# A nanobody against the ATP-cone domain of NrdR

The starting design is a 117-residue nanobody (VHH), modelled against a mostly helical face of the ATP-cone domain of the *Staphylococcus aureus* transcriptional repressor NrdR. All structures and binding outcomes here are computed predictions, not measurements.

Target sequence: LIVVKKDGTREQFSREKILNGLVRSCEKRPVRYQQLEDITNKVEWQLRDEGHTEVSSRDIGEHVMNLLMHVDQVSYVRFASVYKEFKDVDQ

Starting binder: QWQLVESGGGLVQAGGSLRLSCTASGFAVGDELMGWYRQTAGNEREWVAFIDPGGIIIYADSVKGRFTISRDNAKNTVYLQMNSLKPEDTAVYYCAAIDLDDWTESWGQGTPVTVSS

Residues are numbered sequentially along each chain, not by an antibody scheme.

The binder's CDR3 loop lays Trp103 against the target's helices, with Leu100 and Glu105 making further contacts. Its Asp99 and Asp102 pair with target Lys6, and Asp101 with target Arg58. From CDR1, Asp31 and Glu32 also engage Arg58, while Leu33 rests on target Met65. Framework Trp47 and CDR2 residues Phe50, Ile56 and Ile58 cover a largely nonpolar target patch of Met69, Gln73, Val74, Tyr76 and Val77.

Each step makes one mutation in the reference, meaning the best binder so far, and is compared with it.

## CDR3 side chains

Would you expect mutating glutamate 105 to serine to loosen the binder's hold? Yes, the predicted hold loosens greatly. Glu105 hydrogen-bonds to target Ser81, whereas the serine variant has no reliable placement on the target. Serine can form hydrogen bonds too, but it is uncharged and may be too short to reach. The starting design remains the reference.

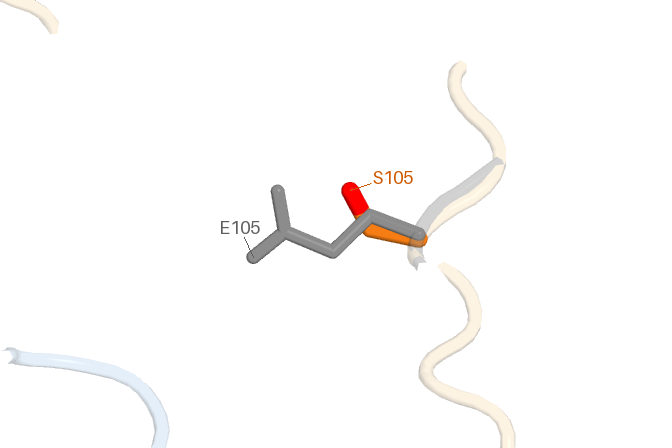
Glutamate 105 to serine, with the old binder laid onto the new pose: the old side chain is gray, the new one orange, and target residues, blue in other close-ups, are too distant to draw. Each close-up shows one of several predicted models, with close polar atoms joined by dashes; the text goes by what most predictions agree on, which may be fewer bonds.

Does mutating glutamate 105 to histidine impair binding? Yes, predicted binding is impaired, and glutamate stays. Histidine offers a larger polar group than serine, yet the pose is again too uncertain to show a replacement for the bond to target Ser81. Polarity alone seems insufficient here.

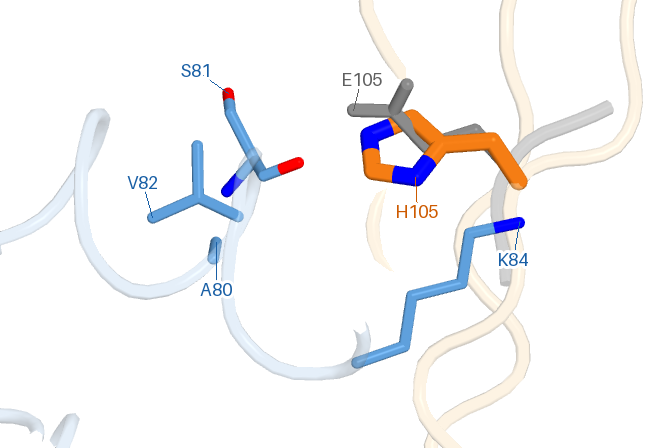
Glutamate 105 to histidine, with target Ala80, Ser81, Val82 and Lys84.

Is the leucine 100 to phenylalanine variant a stronger binder than the reference? No, it is predicted to be weaker and is dropped. Leu100 lies against target Arg58 and Glu62, whose charged tips sit on nonpolar stems. A rigid ring may fit these less well, though the variant's placement is too doubtful to confirm that.

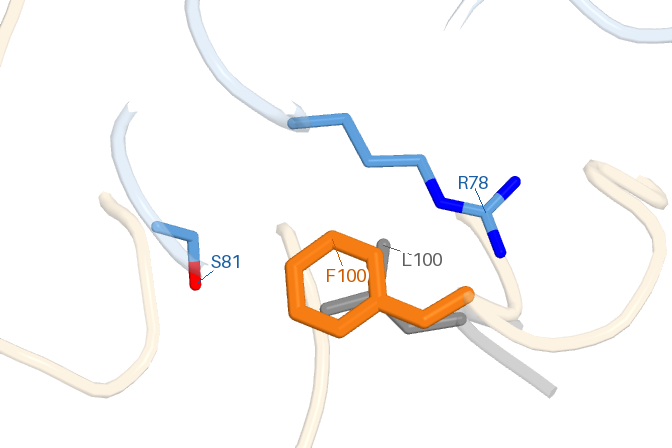
Leucine 100 to phenylalanine, with the old binder laid onto the new pose and target Arg78 and Ser81 drawn.

If you tried threonine 104 to lysine, what would you anticipate for binding? The prediction is a decline, so threonine stays. Thr104 only grazes target Lys84, and the lysine variant finds no dependable pose. Repulsion between the two lysines is a plausible cause.

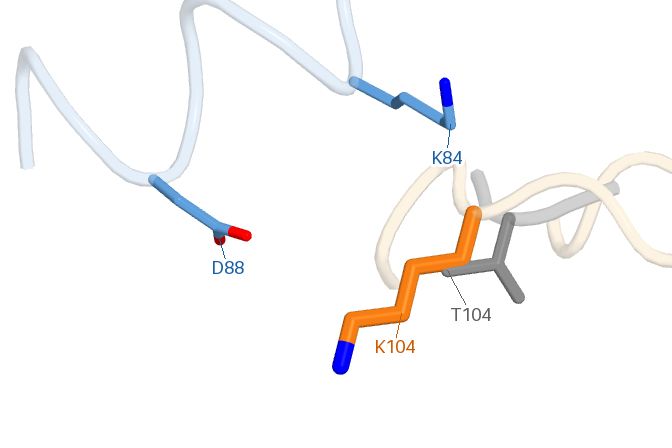
Threonine 104 to lysine, with target Lys84 and Asp88.

Would mutating leucine 100 to valine tighten or loosen the grip? It loosens the modelled grip sharply, and leucine is kept. The packing against target Arg58 and Glu62 gives way to an uncertain arrangement. Valine is also nonpolar, but shorter and branched nearer the backbone, which suggests that reach and shape matter here.

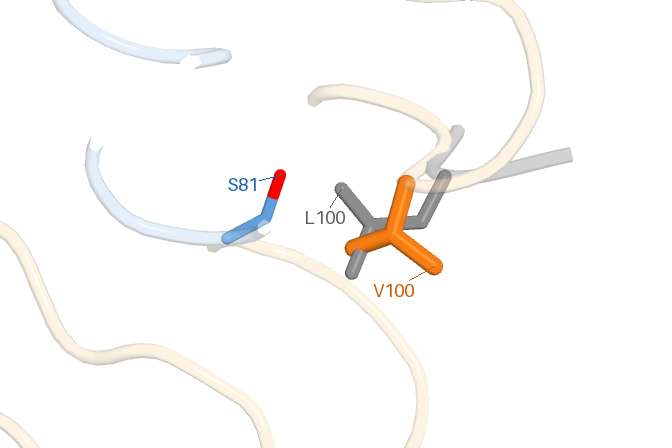
Leucine 100 to valine, with the old binder laid onto the new pose and target Ser81 drawn.

## CDR2 and CDR3 along the target's Arg58 helix

Would you expect mutating isoleucine 56 to glutamine to destabilise the complex? No, the complex is predicted to be more stable, and this variant becomes the reference. Ile56 rests on target Met69. Gln56 keeps that contact and adds a hydrogen bond to target Asn66. The gain probably comes from combining a carbon stem that packs with an amide tip that reaches a polar partner.

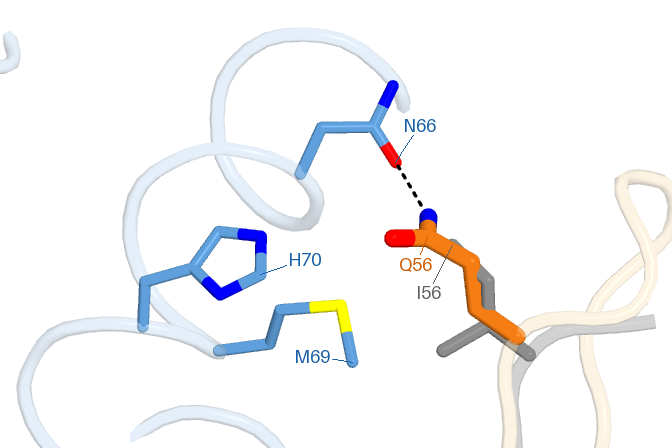
Isoleucine 56 to glutamine, with target Asn66, Met69 and His70.

Would you expect mutating leucine 100 to tyrosine to loosen the hold? Yes, the computed hold is far looser, so leucine stays. In the current reference Leu100 leans on target Arg58, while the tyrosine variant cannot be placed with confidence. With two aromatic residues and the smaller valine all faring worse, the site appears to suit leucine's intermediate size and flexibility.

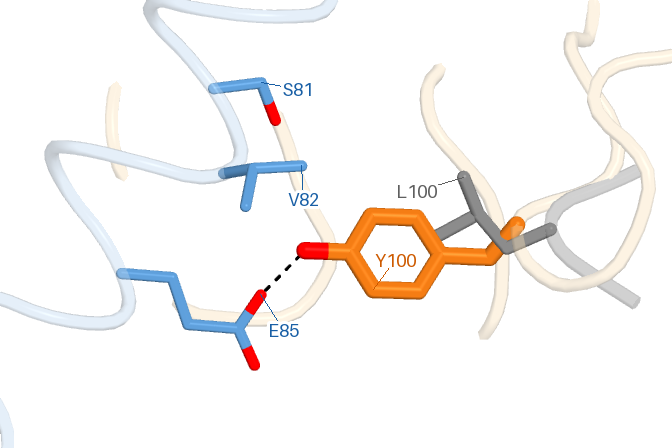
Leucine 100 to tyrosine, with the old binder laid onto the new pose and target Ser81, Val82 and Glu85 drawn.

Does mutating proline 53 to arginine impair binding? No, it improves predicted binding, and Arg53 joins Gln56 in the reference. Pro53 makes no consistent contact with the target, whereas arginine reaches from CDR2 to form a salt bridge with target Glu62. It also comes near the like charge of target Arg58, but the attraction apparently outweighs that cost.

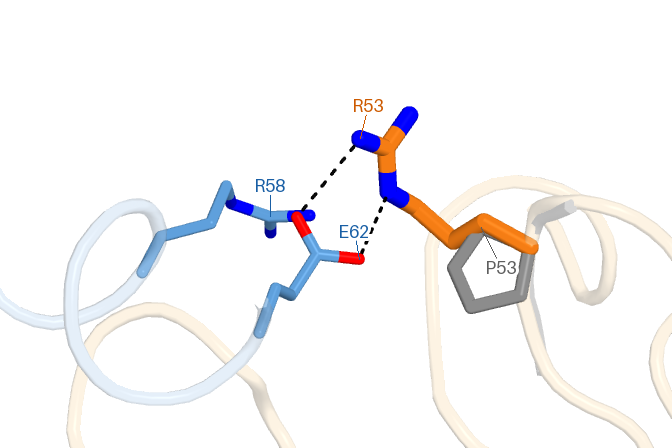
Proline 53 to arginine, with target Arg58 and Glu62.

## The aspartates and tryptophan of CDR3

Is the aspartate 99 to tryptophan variant a stronger binder than the reference? No, it is predicted to be much weaker and is set aside. Asp99 forms a salt bridge with Lys6, on a target loop. Tryptophan removes the charge and adds a bulky ring, and either change could explain why no convincing pose emerges.

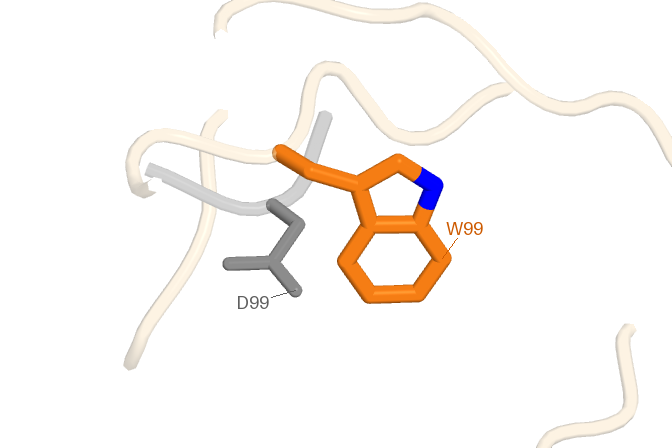
Aspartate 99 to tryptophan, with the old binder laid onto the new pose and no target residue near enough to draw.

If you tried aspartate 101 to tyrosine, what outcome would you anticipate? Predicted binding declines, and aspartate is retained. Asp101 forms a salt bridge with target Arg58. With tyrosine, the binder adopts a different pose, in which Tyr101 touches target Val3, Glu11, Phe13, Lys17, Ile18, Ser57 and Ile60, and hydrogen-bonds to Glu11 and the backbone of Ser14. These new contacts seemingly fail to make up for the original arrangement, so a well-surrounded side chain need not mean a better design.

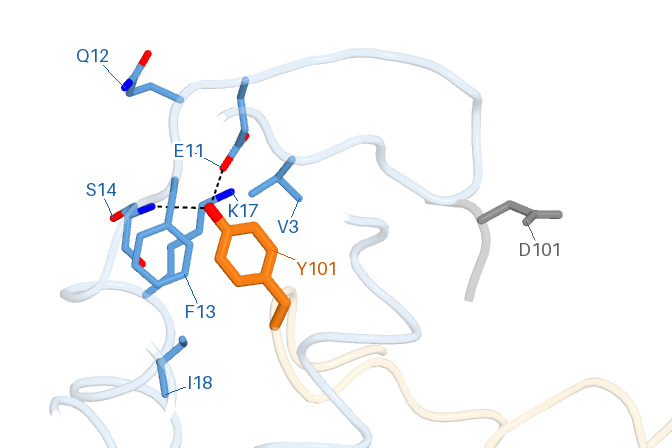
Aspartate 101 to tyrosine, with the old binder laid onto the new pose and target residues including Val3, Glu11, Phe13, Ser14, Lys17 and Ile18.

Would mutating tryptophan 103 to glutamate tighten or loosen the grip? It loosens the predicted grip severely, and tryptophan stays. Trp103 hydrogen-bonds to the backbone of target Ser57 and nestles among Gly61, Met65, Ala80, Tyr83, Lys84 and Lys87. The glutamate variant has no trustworthy pose. Despite the nearby target lysines, a smaller, charged side chain probably cannot fill the space the broad ring occupies.

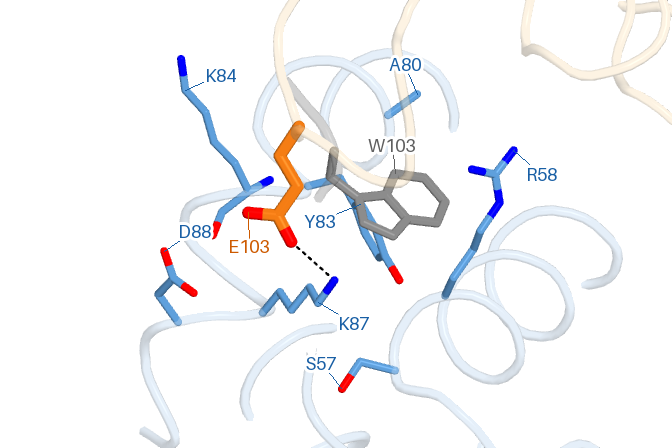
Tryptophan 103 to glutamate, with target Ser57, Arg58, Ala80, Tyr83, Lys84, Lys87 and Asp88.

## Around target Asn66, Ser81 and Glu62

Would you expect mutating glycine 54 to arginine to destabilise the complex? No, the modelled complex is stabilised, and Arg54 is carried forward with Arg53 and Gln56. Gly54 has no lasting contact with the target, and arginine only brushes target Asn66. The contacts do not explain this gain.

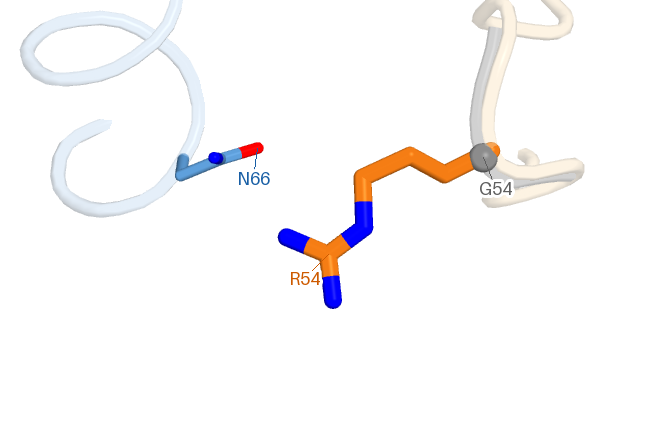
Glycine 54 to arginine, with target Asn66.

Would you expect mutating glutamate 105 to proline to loosen the hold? Yes, the predicted hold is much looser, and the reference is unchanged. Glu105 both touches and hydrogen-bonds to target Ser81, while proline meets target Lys84 instead. Elsewhere, binder Arg53 and Trp103 gain packing against target Arg58, but binder Leu33 leaves target Met65 and binder Asp101 loses a backbone hydrogen bond to target Ser57. Proline cannot replace glutamate's hydrogen bond, and its constrained backbone may also shift the loop.

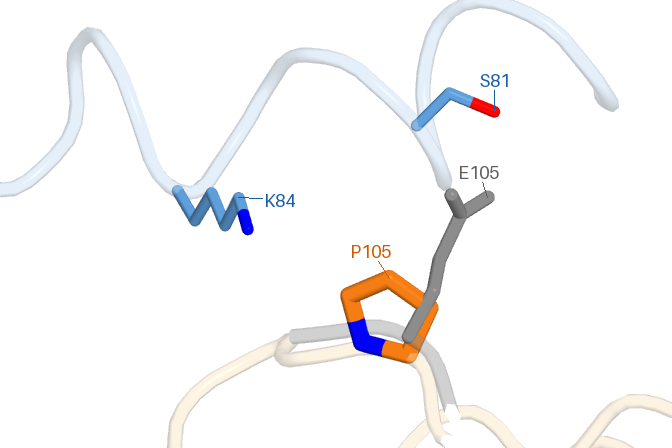
Glutamate 105 to proline, with target Ser81 and Lys84.

Does mutating arginine 53 to lysine impair binding? Yes, predicted binding is heavily impaired, so arginine stays. Lysine keeps the salt bridge to target Glu62 and remains near target Arg58, but lacks arginine's packing against Glu62. Binder Arg54 gains a hydrogen bond to target Asn66, and binder Asp101 now touches target Lys6. Meanwhile, Asp101 loses its backbone bond to target Ser57, and binder Leu33 parts from target Met65. Charge alone seems inadequate, and arginine's flat guanidinium group may help seat the binder.

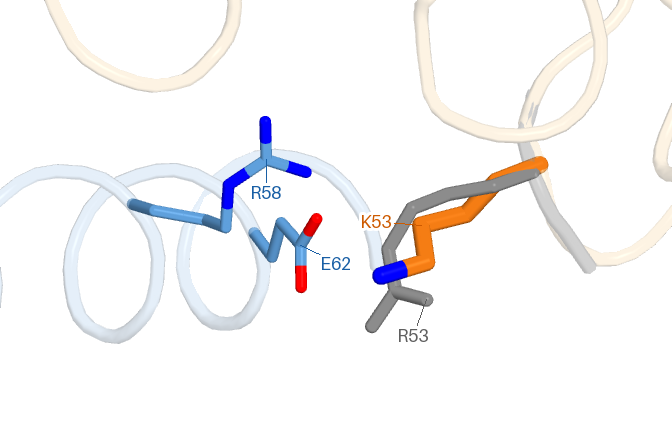
Arginine 53 to lysine, with target Arg58 and Glu62.

Is the arginine 53 to proline variant a stronger binder than the reference? No, restoring the starting residue weakens predicted binding, and arginine is kept. Proline makes only glancing contact with target Glu62, without the salt bridge, and the gains and losses elsewhere match those seen with lysine. Arg53 thus appears to matter even with Arg54 beside it. The contacts leave unexplained why lysine, which retains the bridge, costs more than proline.

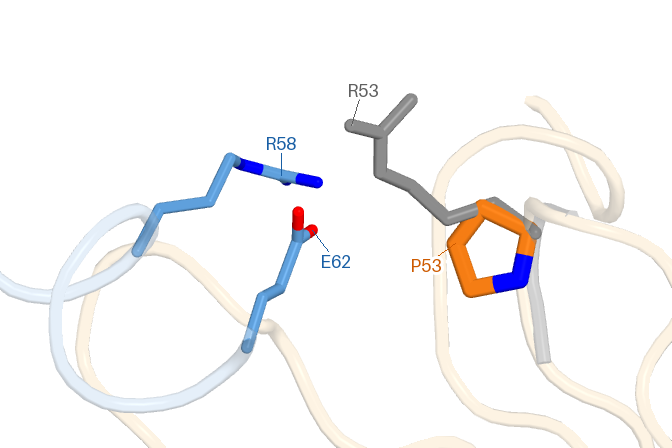
Arginine 53 to proline, with target Arg58 and Glu62.

## The whole interface

The best design in the series carries proline 53 to arginine, glycine 54 to arginine and isoleucine 56 to glutamine, all in CDR2. It is predicted to bind far better than the starting design, with moderate confidence in the modelled interface.

Final binder: QWQLVESGGGLVQAGGSLRLSCTASGFAVGDELMGWYRQTAGNEREWVAFIDRRGQIIYADSVKGRFTISRDNAKNTVYLQMNSLKPEDTAVYYCAAIDLDDWTESWGQGTPVTVSS

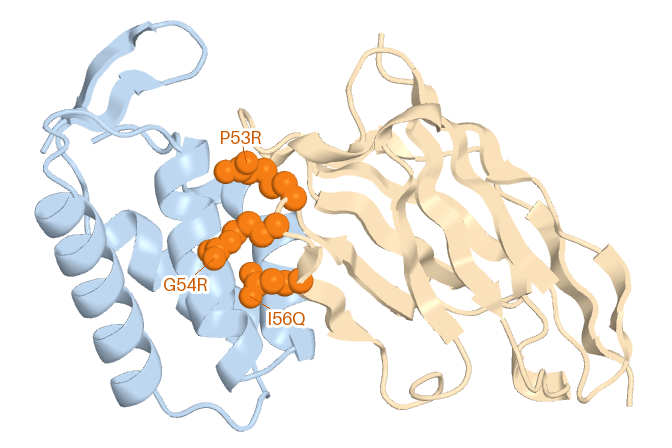
The final complex, with the target pale blue, the binder pale orange and side chains that differ from the start as orange spheres.

Against this target, the predictions favor an acidic CDR3 built around a large aromatic residue. Binder Trp103 supplies broad packing, Leu100 a medium-sized nonpolar fit, and Glu105 a hydrogen bond to target Ser81. Binder Asp99 and Asp101 pair with target Lys6 and Arg58, respectively. The binder's Asp31, Glu32, Leu33, Trp47, Phe50, Ile58 and Asp102 also make contacts, but their preferences are untested.

In CDR2, the predictions favor long polar side chains: arginine at 53 for target Glu62, glutamine at 56 for target Asn66 and Met69, and, for less clear reasons, arginine at 54. They disfavor aromatic residues at binder positions 99 to 101, glutamate at 103, lysine at 104, serine, histidine or proline at 105, and proline at 53. Even conservative mutations, such as leucine 100 to valine or arginine 53 to lysine, carry a large predicted cost, so side-chain shape deserves as much attention as charge.